The target was the flagellar transcriptional regulator FlhC from Pseudomonadota.

Target sequence: MTRPESIEREAADVCLAAELIRLGARMQLLEAETSLSRERLLKLYKEIRHASPPKGMLPFSTDWFMTWQPNVHASLFMNLHRRVRQSGAAEGVHALIAAYHLYLDQIDAIGTDPVLSITRAWTLLRFFEAELVQLTPCSCCGGEFLTHAYEPAKTFVCGICHMPSRAGSSRTSAKTAISRGQKRLSAQPA

Starting minibinder: MEEEIEKAIKEFFLRAGFYVLYYGTAGNYDALAKSLKRLYEEFKEDIKEIIREAKRRKKKKRRR

Modelled complex:
Amino acid sequence: MTRPESIEREAADVCLAAELIRLGARMQLLEAETSLSRERLLKLYKEIRHASPPKGMLPFSTDWFMTWQPNVHASLFMNLHRRVRQSGAAEGVHALIAAYHLYLDQIDAIGTDPVLSITRAWTLLRFFEAELVQLTPCSCCGGEFLTHAYEPAKTFVCGICHMPSRAGSSRTSAKTAISRGQKRLSAQPA
Amino acid sequence: MEEEIEKAIKEFFLRAGFYVLYYGTAGNYDALAKSLKRLYEEFKEDIKEIIREAKRRKKKKRRR
């Protein structure tokens, strides 16, 4: 399956890949969403990040998205992505990028650190396509949050309405989850 | 008592911020207002309980 090479199309693909790399995308995302060869992606990655991309399998499962802070952040991203798609502003990988920029801006605006990497956001969208996860309205506030698709309907209360009940432990647990998640996400430096 | 109130204030603003992000950017201002009102009522009850507990501790000290 060989695409015709065009200077304009190649330039767009390079710009797309470069933007994804600046956002911290793993090679698996870059290979799936761009038409650049692996050789060209590696060269571009080193040019932008001044390091080789992380190696190894993506360490992502649906369960990570169900822990407290990742759930709140990933659910926010999914709501933003839905809005971007519904507005017609972007589709495909461009909707991922637009929604991720919005996510980063909004998390920054409320004075907290992002937990969700773009590779995890991309993986989440693939989990939705595979029907492994769903958005479930919170019984308290009505906001839609990520839950496992295979779980039966039950009264669900989101992490905003009911933050972890262990006050001192919840702050410790949140720090531990953030630290572990950031260390695992696309093997980016902390 | 001051530390407990400060923690309640920080939690209030964090939760309010997320509600604004969930509802405000989508233009669902009715849901935002409802969620913020419920959050504020919870916050008031939290503050009242903190104050009541502090008064109970002071009253126990004076009876000693």

All structures and binding effects described here were computed, and none should be taken as an experimental result.

The first step was Tyr22Phe, and honestly, the mutant looked like a large improvement in predicted binding. On the binder's first helix, Tyr22 had rested against the target's Ser75, Leu76, Phe145 and Ile160 and hydrogen-bonded to the backbone of Val72 and Leu76. Phenylalanine kept that packing and gave up the hydrogen bonds. My reading was that this mostly nonpolar pocket suited the ring, while burying the hydroxyl cost more than its bonds repaid. This variant became the parent, the best design so far and the base for further swaps.

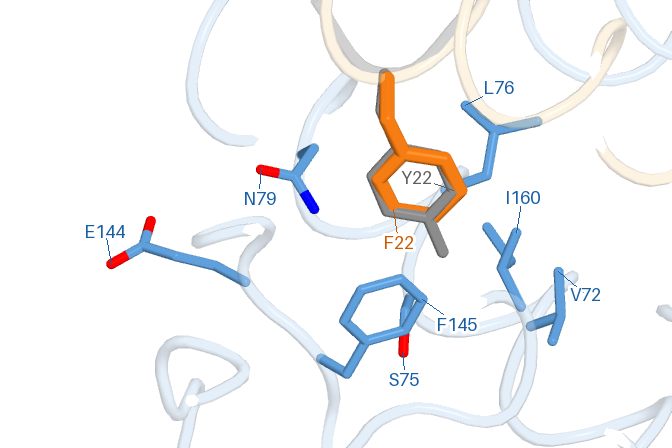
Tyr22Phe, with the old side chain in gray, the new one in orange, and target residues including Val72, Ser75, Leu76 and Phe145 in blue. Only one of the repeated predictions is pictured each time, with dashes for its possible hydrogen bonds; a bond that most other predictions lack is treated as absent in the text.

Predicted affinity after Tyr19His/Thr25Tyr stood far below that of the parent. Tyr19 had touched the target's Cys141, Ile160 and Cys161, whereas histidine held only Ile160, adding a hydrogen bond to its backbone. Tyr25 traded threonine's hydrogen bonding with target Arg83 for a bond to Gln106 and leaned on Leu76 and Arg83. The whole binder shifted, and its Arg15 lost hold of target Ile160. That displacement may have been the cost, though neither swap could be blamed alone.

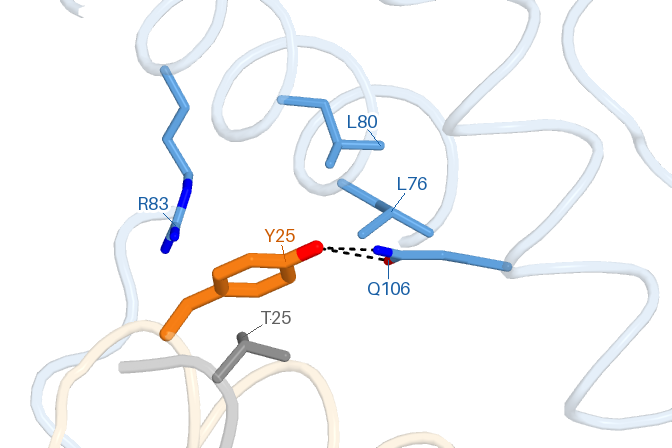
Thr25Tyr beside target Leu76, Leu80, Arg83 and Gln106, with the old binder laid onto the new pose.

Leu14His/Phe22Leu/Tyr23Asp probably left the binder holding the target much less tightly, going by the prediction. His14 stayed beside target Thr112 and added a hydrogen bond to the Gly111 backbone. Leu22 kept Leu76 and Phe145 and reached Asn79, but lost Ser75 and Ile160. Asp23 touched only Cys141, where tyrosine had hydrogen-bonded along the target's loop backbone from Cys141 to Gly143. Poorer filling of the pocket and a carboxylate against an uncharged loop were both plausible culprits.

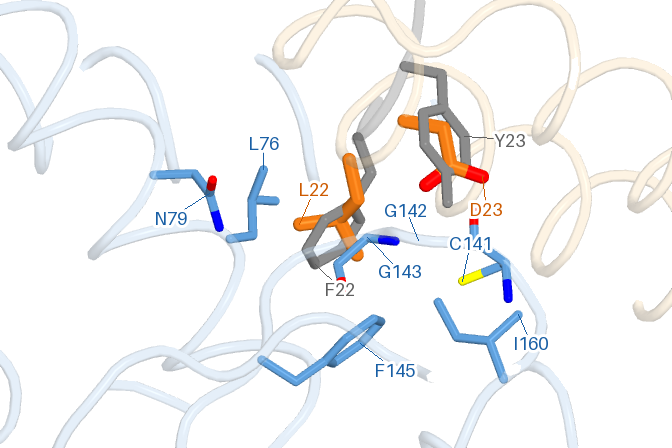
Phe22Leu and Tyr23Asp among target Leu76, Asn79, Cys141 to Gly143, Phe145 and Ile160.

After Arg15Met/Phe22Leu, the binder was expected to show a large loss in affinity relative to the parent. It could not be placed reliably on the target, so there were no new contacts to inspect. In the parent, Arg15 had hydrogen-bonded to the backbone of target Ile160 and Cys161, which a methionine side chain cannot do. Removing the Phe22 ring as well presumably weakened a second anchor.

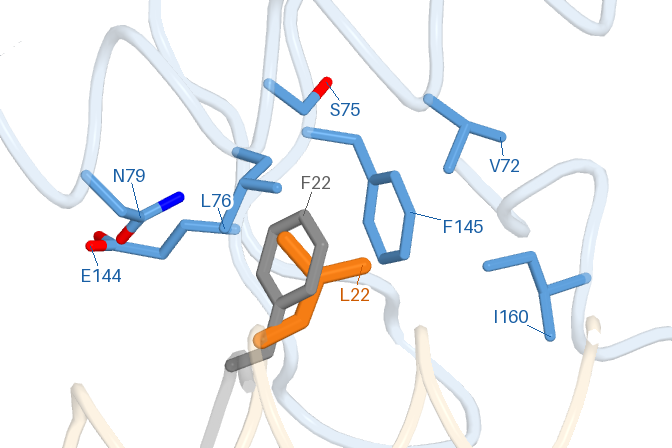
Phe22Leu, shown with target Val72, Ser75, Leu76, Phe145 and Ile160.

Tyr23Leu/Asp46Arg was a predicted gain for binding. Leu23 gave up tyrosine's hydrogen bonds to the target loop and simply sat against Cys141. On the binder's second helix, Asp46 had formed a salt bridge with target Arg171, while Arg46 found no lasting partner. Binder Phe22 also exchanged its contact with target Ile160 for one with Val72. These changes, mostly lost contacts, did not explain the gain, and both swaps went forward together in the new parent.

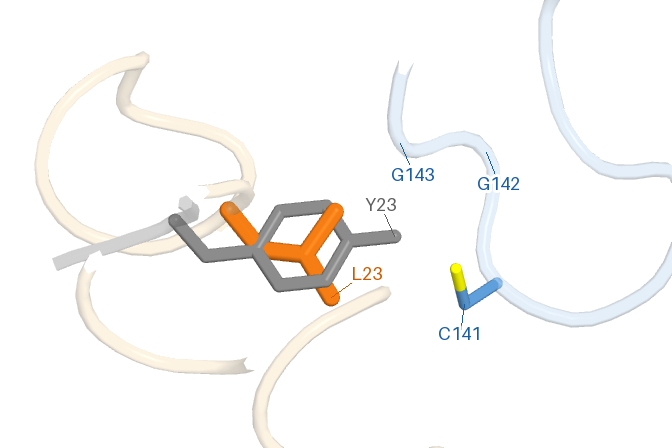
Tyr23Leu beside target Cys141, Gly142 and Gly143.

Against the target, the Leu14Met/Gly17Val/Phe18Met form was predicted to perform worse than the parent. Met14 left target Thr112 for Trp68 and Met163, and Val17 pressed on Ile110, which glycine had only grazed. Phe18 had nestled among the target's Val72, Ile107, Ile110 and Ile160, and methionine kept all but Ile107. A flexible chain may have filled that hydrophobic hollow less well than a rigid ring, though the other swaps could have contributed.

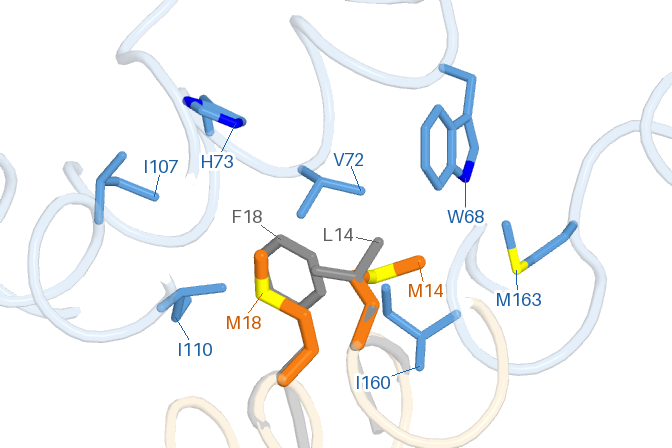
Phe18Met and Leu14Met with target Trp68, Val72, Ile107, Ile110, Ile160 and Met163.

The Phe18Tyr/Phe22Asn/Arg38Lys mutant, frankly, looked like a setback for modelled binding. Tyr18 hydrogen-bonded to target Gln69 and His73 but lost Ile107. Asn22 bonded to the Glu144 backbone and kept only Phe145 of the ring's packing partners. On the second helix, Lys38 lost arginine's faint contact with the target. I took this to mean that new hydrogen bonds were poor compensation for lost nonpolar packing.

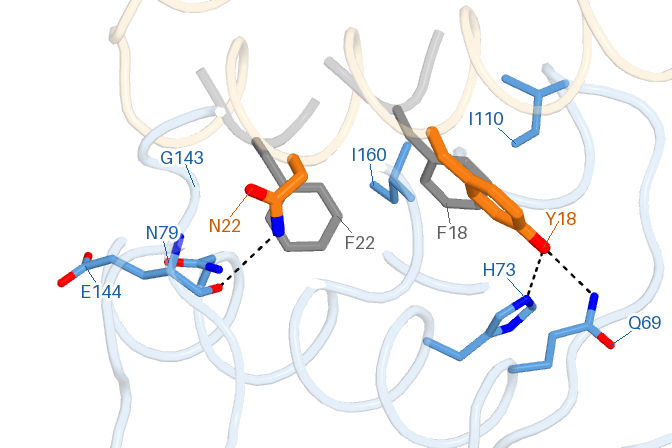
Phe18Tyr and Phe22Asn with target Gln69, His73, Asn79, Ile110, Glu144 and Ile160.

Computed affinity after Arg38Tyr stood about level with that of the parent. Arginine had merely brushed the target's Cys140, Cys141 and Cys161, and tyrosine made no persistent contact. The position seemed too peripheral to matter much, and the parent kept Arg38.

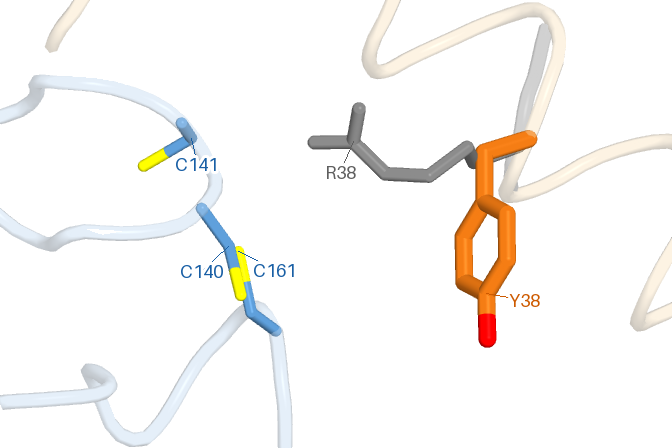
Arg38Tyr near target Cys140, Cys141 and Cys161.

Leu23Ser, as modelled, probably left the binder holding on about as tightly as the parent. Serine lost leucine's contact with target Cys141. Nearby, the binder's Gly24 backbone gained a hydrogen bond to target Arg83, its Thr25 met Asn79, and its Phe22 traded Val72 for Ile160. Either these adjustments compensated or the leucine contact was worth little. Leu23 stayed.

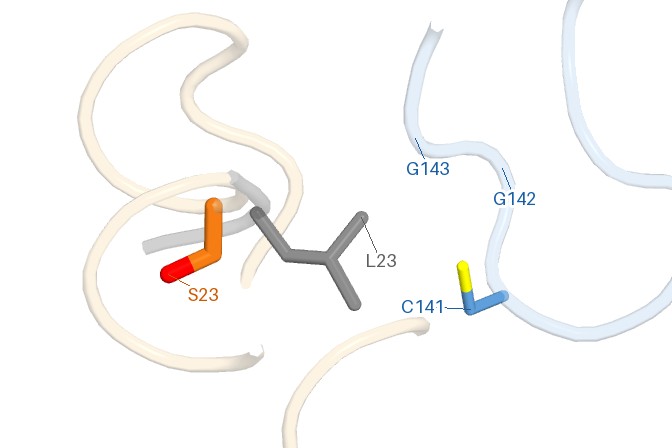
Leu23Ser alongside target Cys141, Gly142 and Gly143.

After Gly17Met/Phe18Trp/Phe22Thr, the binder was predicted to show a steep drop in affinity from the parent. Met17 lay against target Ile110, while the bulkier Trp18 gained His73 and Leu76 but lost Ile110. Thr22 reached only Phe145, giving up Val72, Ser75 and Leu76, and binder Leu14 came away from target Thr112. Extra bulk at 17 and 18 apparently could not make up for an underfilled pocket at 22, and may have done harm itself.

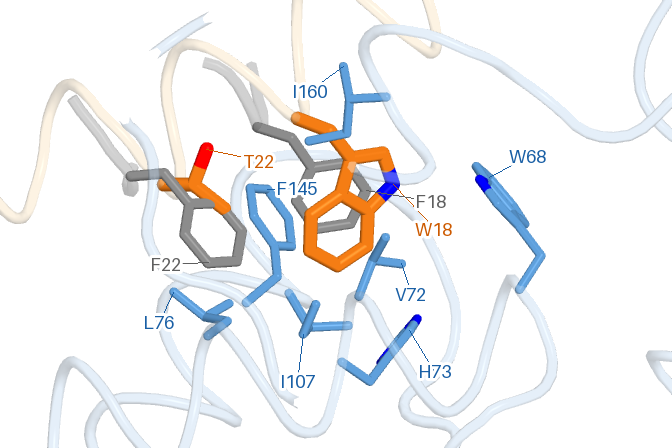
Phe18Trp and Phe22Thr among target Val72, His73, Leu76, Ile107, Phe145 and Ile160.

Arg15Ser/Tyr19Leu was a loss for computed binding. The short serine lacked arginine's hydrogen bonds to the backbone of target Ile160 and Cys161, and it scarcely reached Ile160 and Met163. Leu19 kept tyrosine's contacts with Cys141 and Ile160 but dropped Cys161. Arginine's long reach and donor groups suit exposed loop carbonyls, so I suspected its removal, although this step did not separate the swaps.

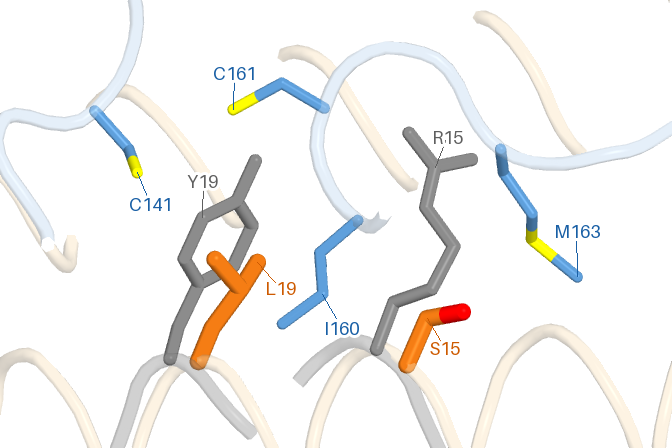
Arg15Ser and Tyr19Leu with target Cys141, Ile160, Cys161 and Met163.

Against the target, the Phe22Gln form performed worse than the parent in the prediction. Glutamine hydrogen-bonded to target Asn79 and still touched Phe145, but let go of Val72, Ser75 and Leu76. With no other swap involved, this supported the idea that the pocket valued nonpolar filling above a polar bond.

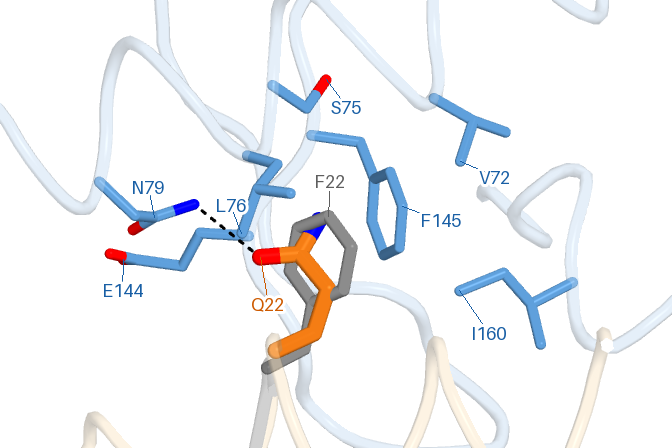
Phe22Gln with target Val72, Ser75, Leu76, Asn79 and Phe145.

The Phe18Ile mutant honestly looked like a move backward in predicted affinity. Isoleucine held target Val72 and Ile160 but no longer reached Ile107 or Ile110, and the binder's neighbouring Phe22 lost Val72. Hydrophobicity alone seemed insufficient here, probably because the shorter, branched side chain could not span the hollow.

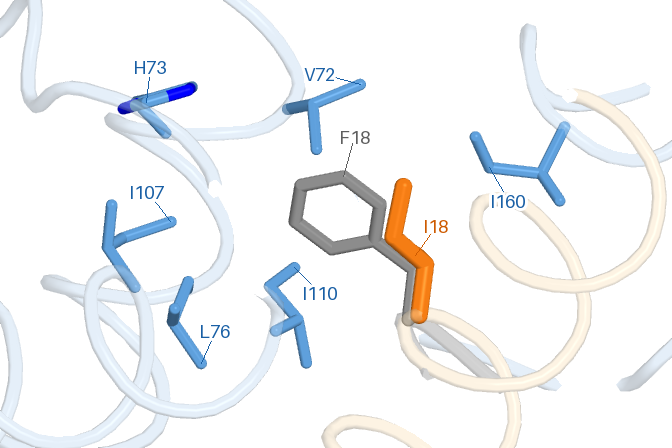
Phe18Ile among target Val72, Ile107, Ile110 and Ile160.

Predicted affinity after Lys10Glu/Tyr19Leu/Thr25Asn stood above that of the parent. Asn25 preserved threonine's hydrogen bond to target Arg83 and added one to Gln106, as suits an amide that can both accept and donate. Leu19 again kept Cys141 and Ile160 without Cys161, and residue 10 had no stable contact before or after. The added bond was an attractive explanation, but no variant isolated it. Leu19's presence here also pointed to Arg15Ser as the likelier cause of the earlier loss. All three swaps entered the parent.

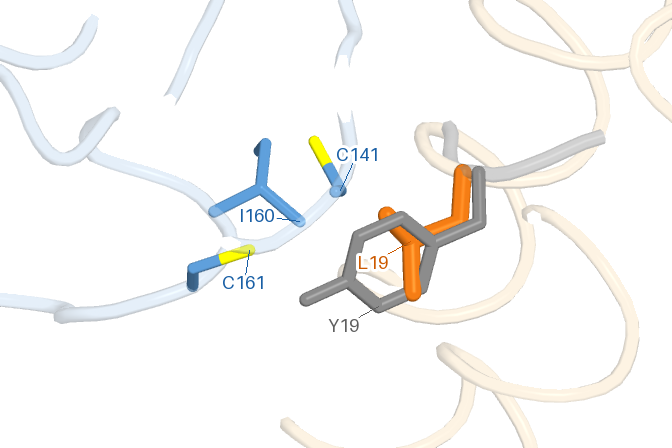
Tyr19Leu beside target Cys141, Ile160 and Cys161.

Leu23Ile probably loosened the binder's hold relative to that parent, according to the prediction. Both isomers touched target Cys141, so the contacts did not explain the difference. Isoleucine's branching near the backbone may have suited the helix less well, and leucine was retained.

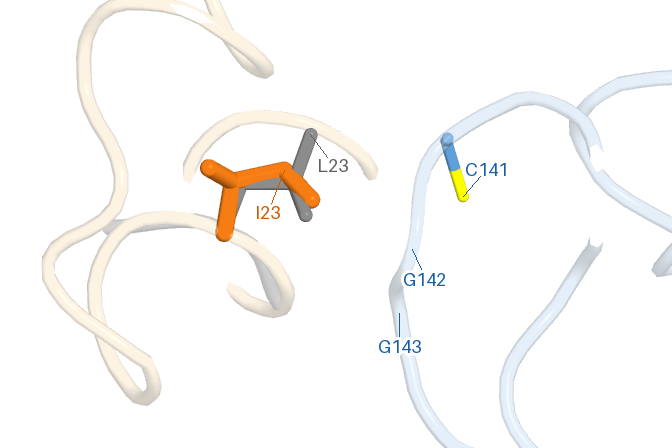
Leu23Ile next to target Cys141, Gly142 and Gly143.

The best design overall therefore carried Lys10Glu/Tyr19Leu/Tyr22Phe/Tyr23Leu/Thr25Asn/Asp46Arg. It was predicted to bind far better than the starting design, with a confidently modelled interface.

Final sequence: MEEEIEKAIEEFFLRAGFLVLFLGNAGNYDALAKSLKRLYEEFKERIKEIIREAKRRKKKKRRR

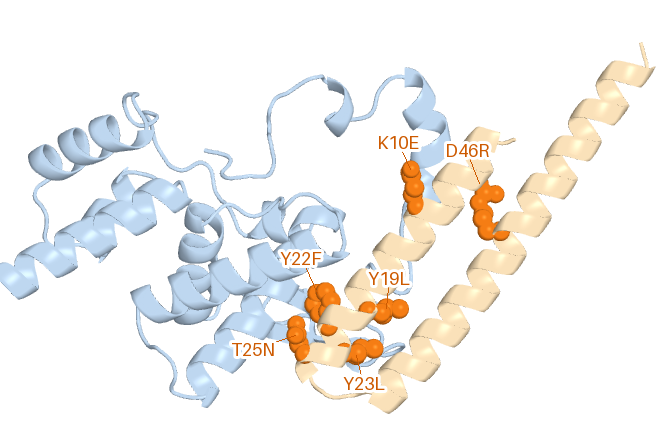
The whole final complex, with the target in pale blue, the binder in pale orange, and side chains that differ from the start as orange spheres.

Taken together, the predictions favored a binder whose first helix carried the interface, with phenylalanine at both 18 and 22. Phe18 spanned the target's Val72, His73, Ile107, Ile110 and Ile160, while Phe22 fitted against Val72, Ser75, Leu76 and Phe145. Binder leucines at 14, 19, 21 and 23 surrounded these rings, and Glu11 lay against target Met163. On either side of this nonpolar core, the favored design had hydrogen-bonding side chains: a long donor, Arg15, for the backbone of target Ile160 and Cys161, and a compact polar residue, Asn25, for target Arg83 and Gln106. Binder position 38 tolerated tyrosine, and 23 tolerated serine.

The clearest things to avoid, by these predictions, were tyrosine or glutamine at 22 and isoleucine at 18 or 23. Other replacements of either phenylalanine, removal of Arg15, aspartate at 23 and a bulky ring at 25 also fared poorly, though they were tried only alongside other swaps. No variant that gained a hydrogen bond by giving up either phenylalanine was predicted to bind better.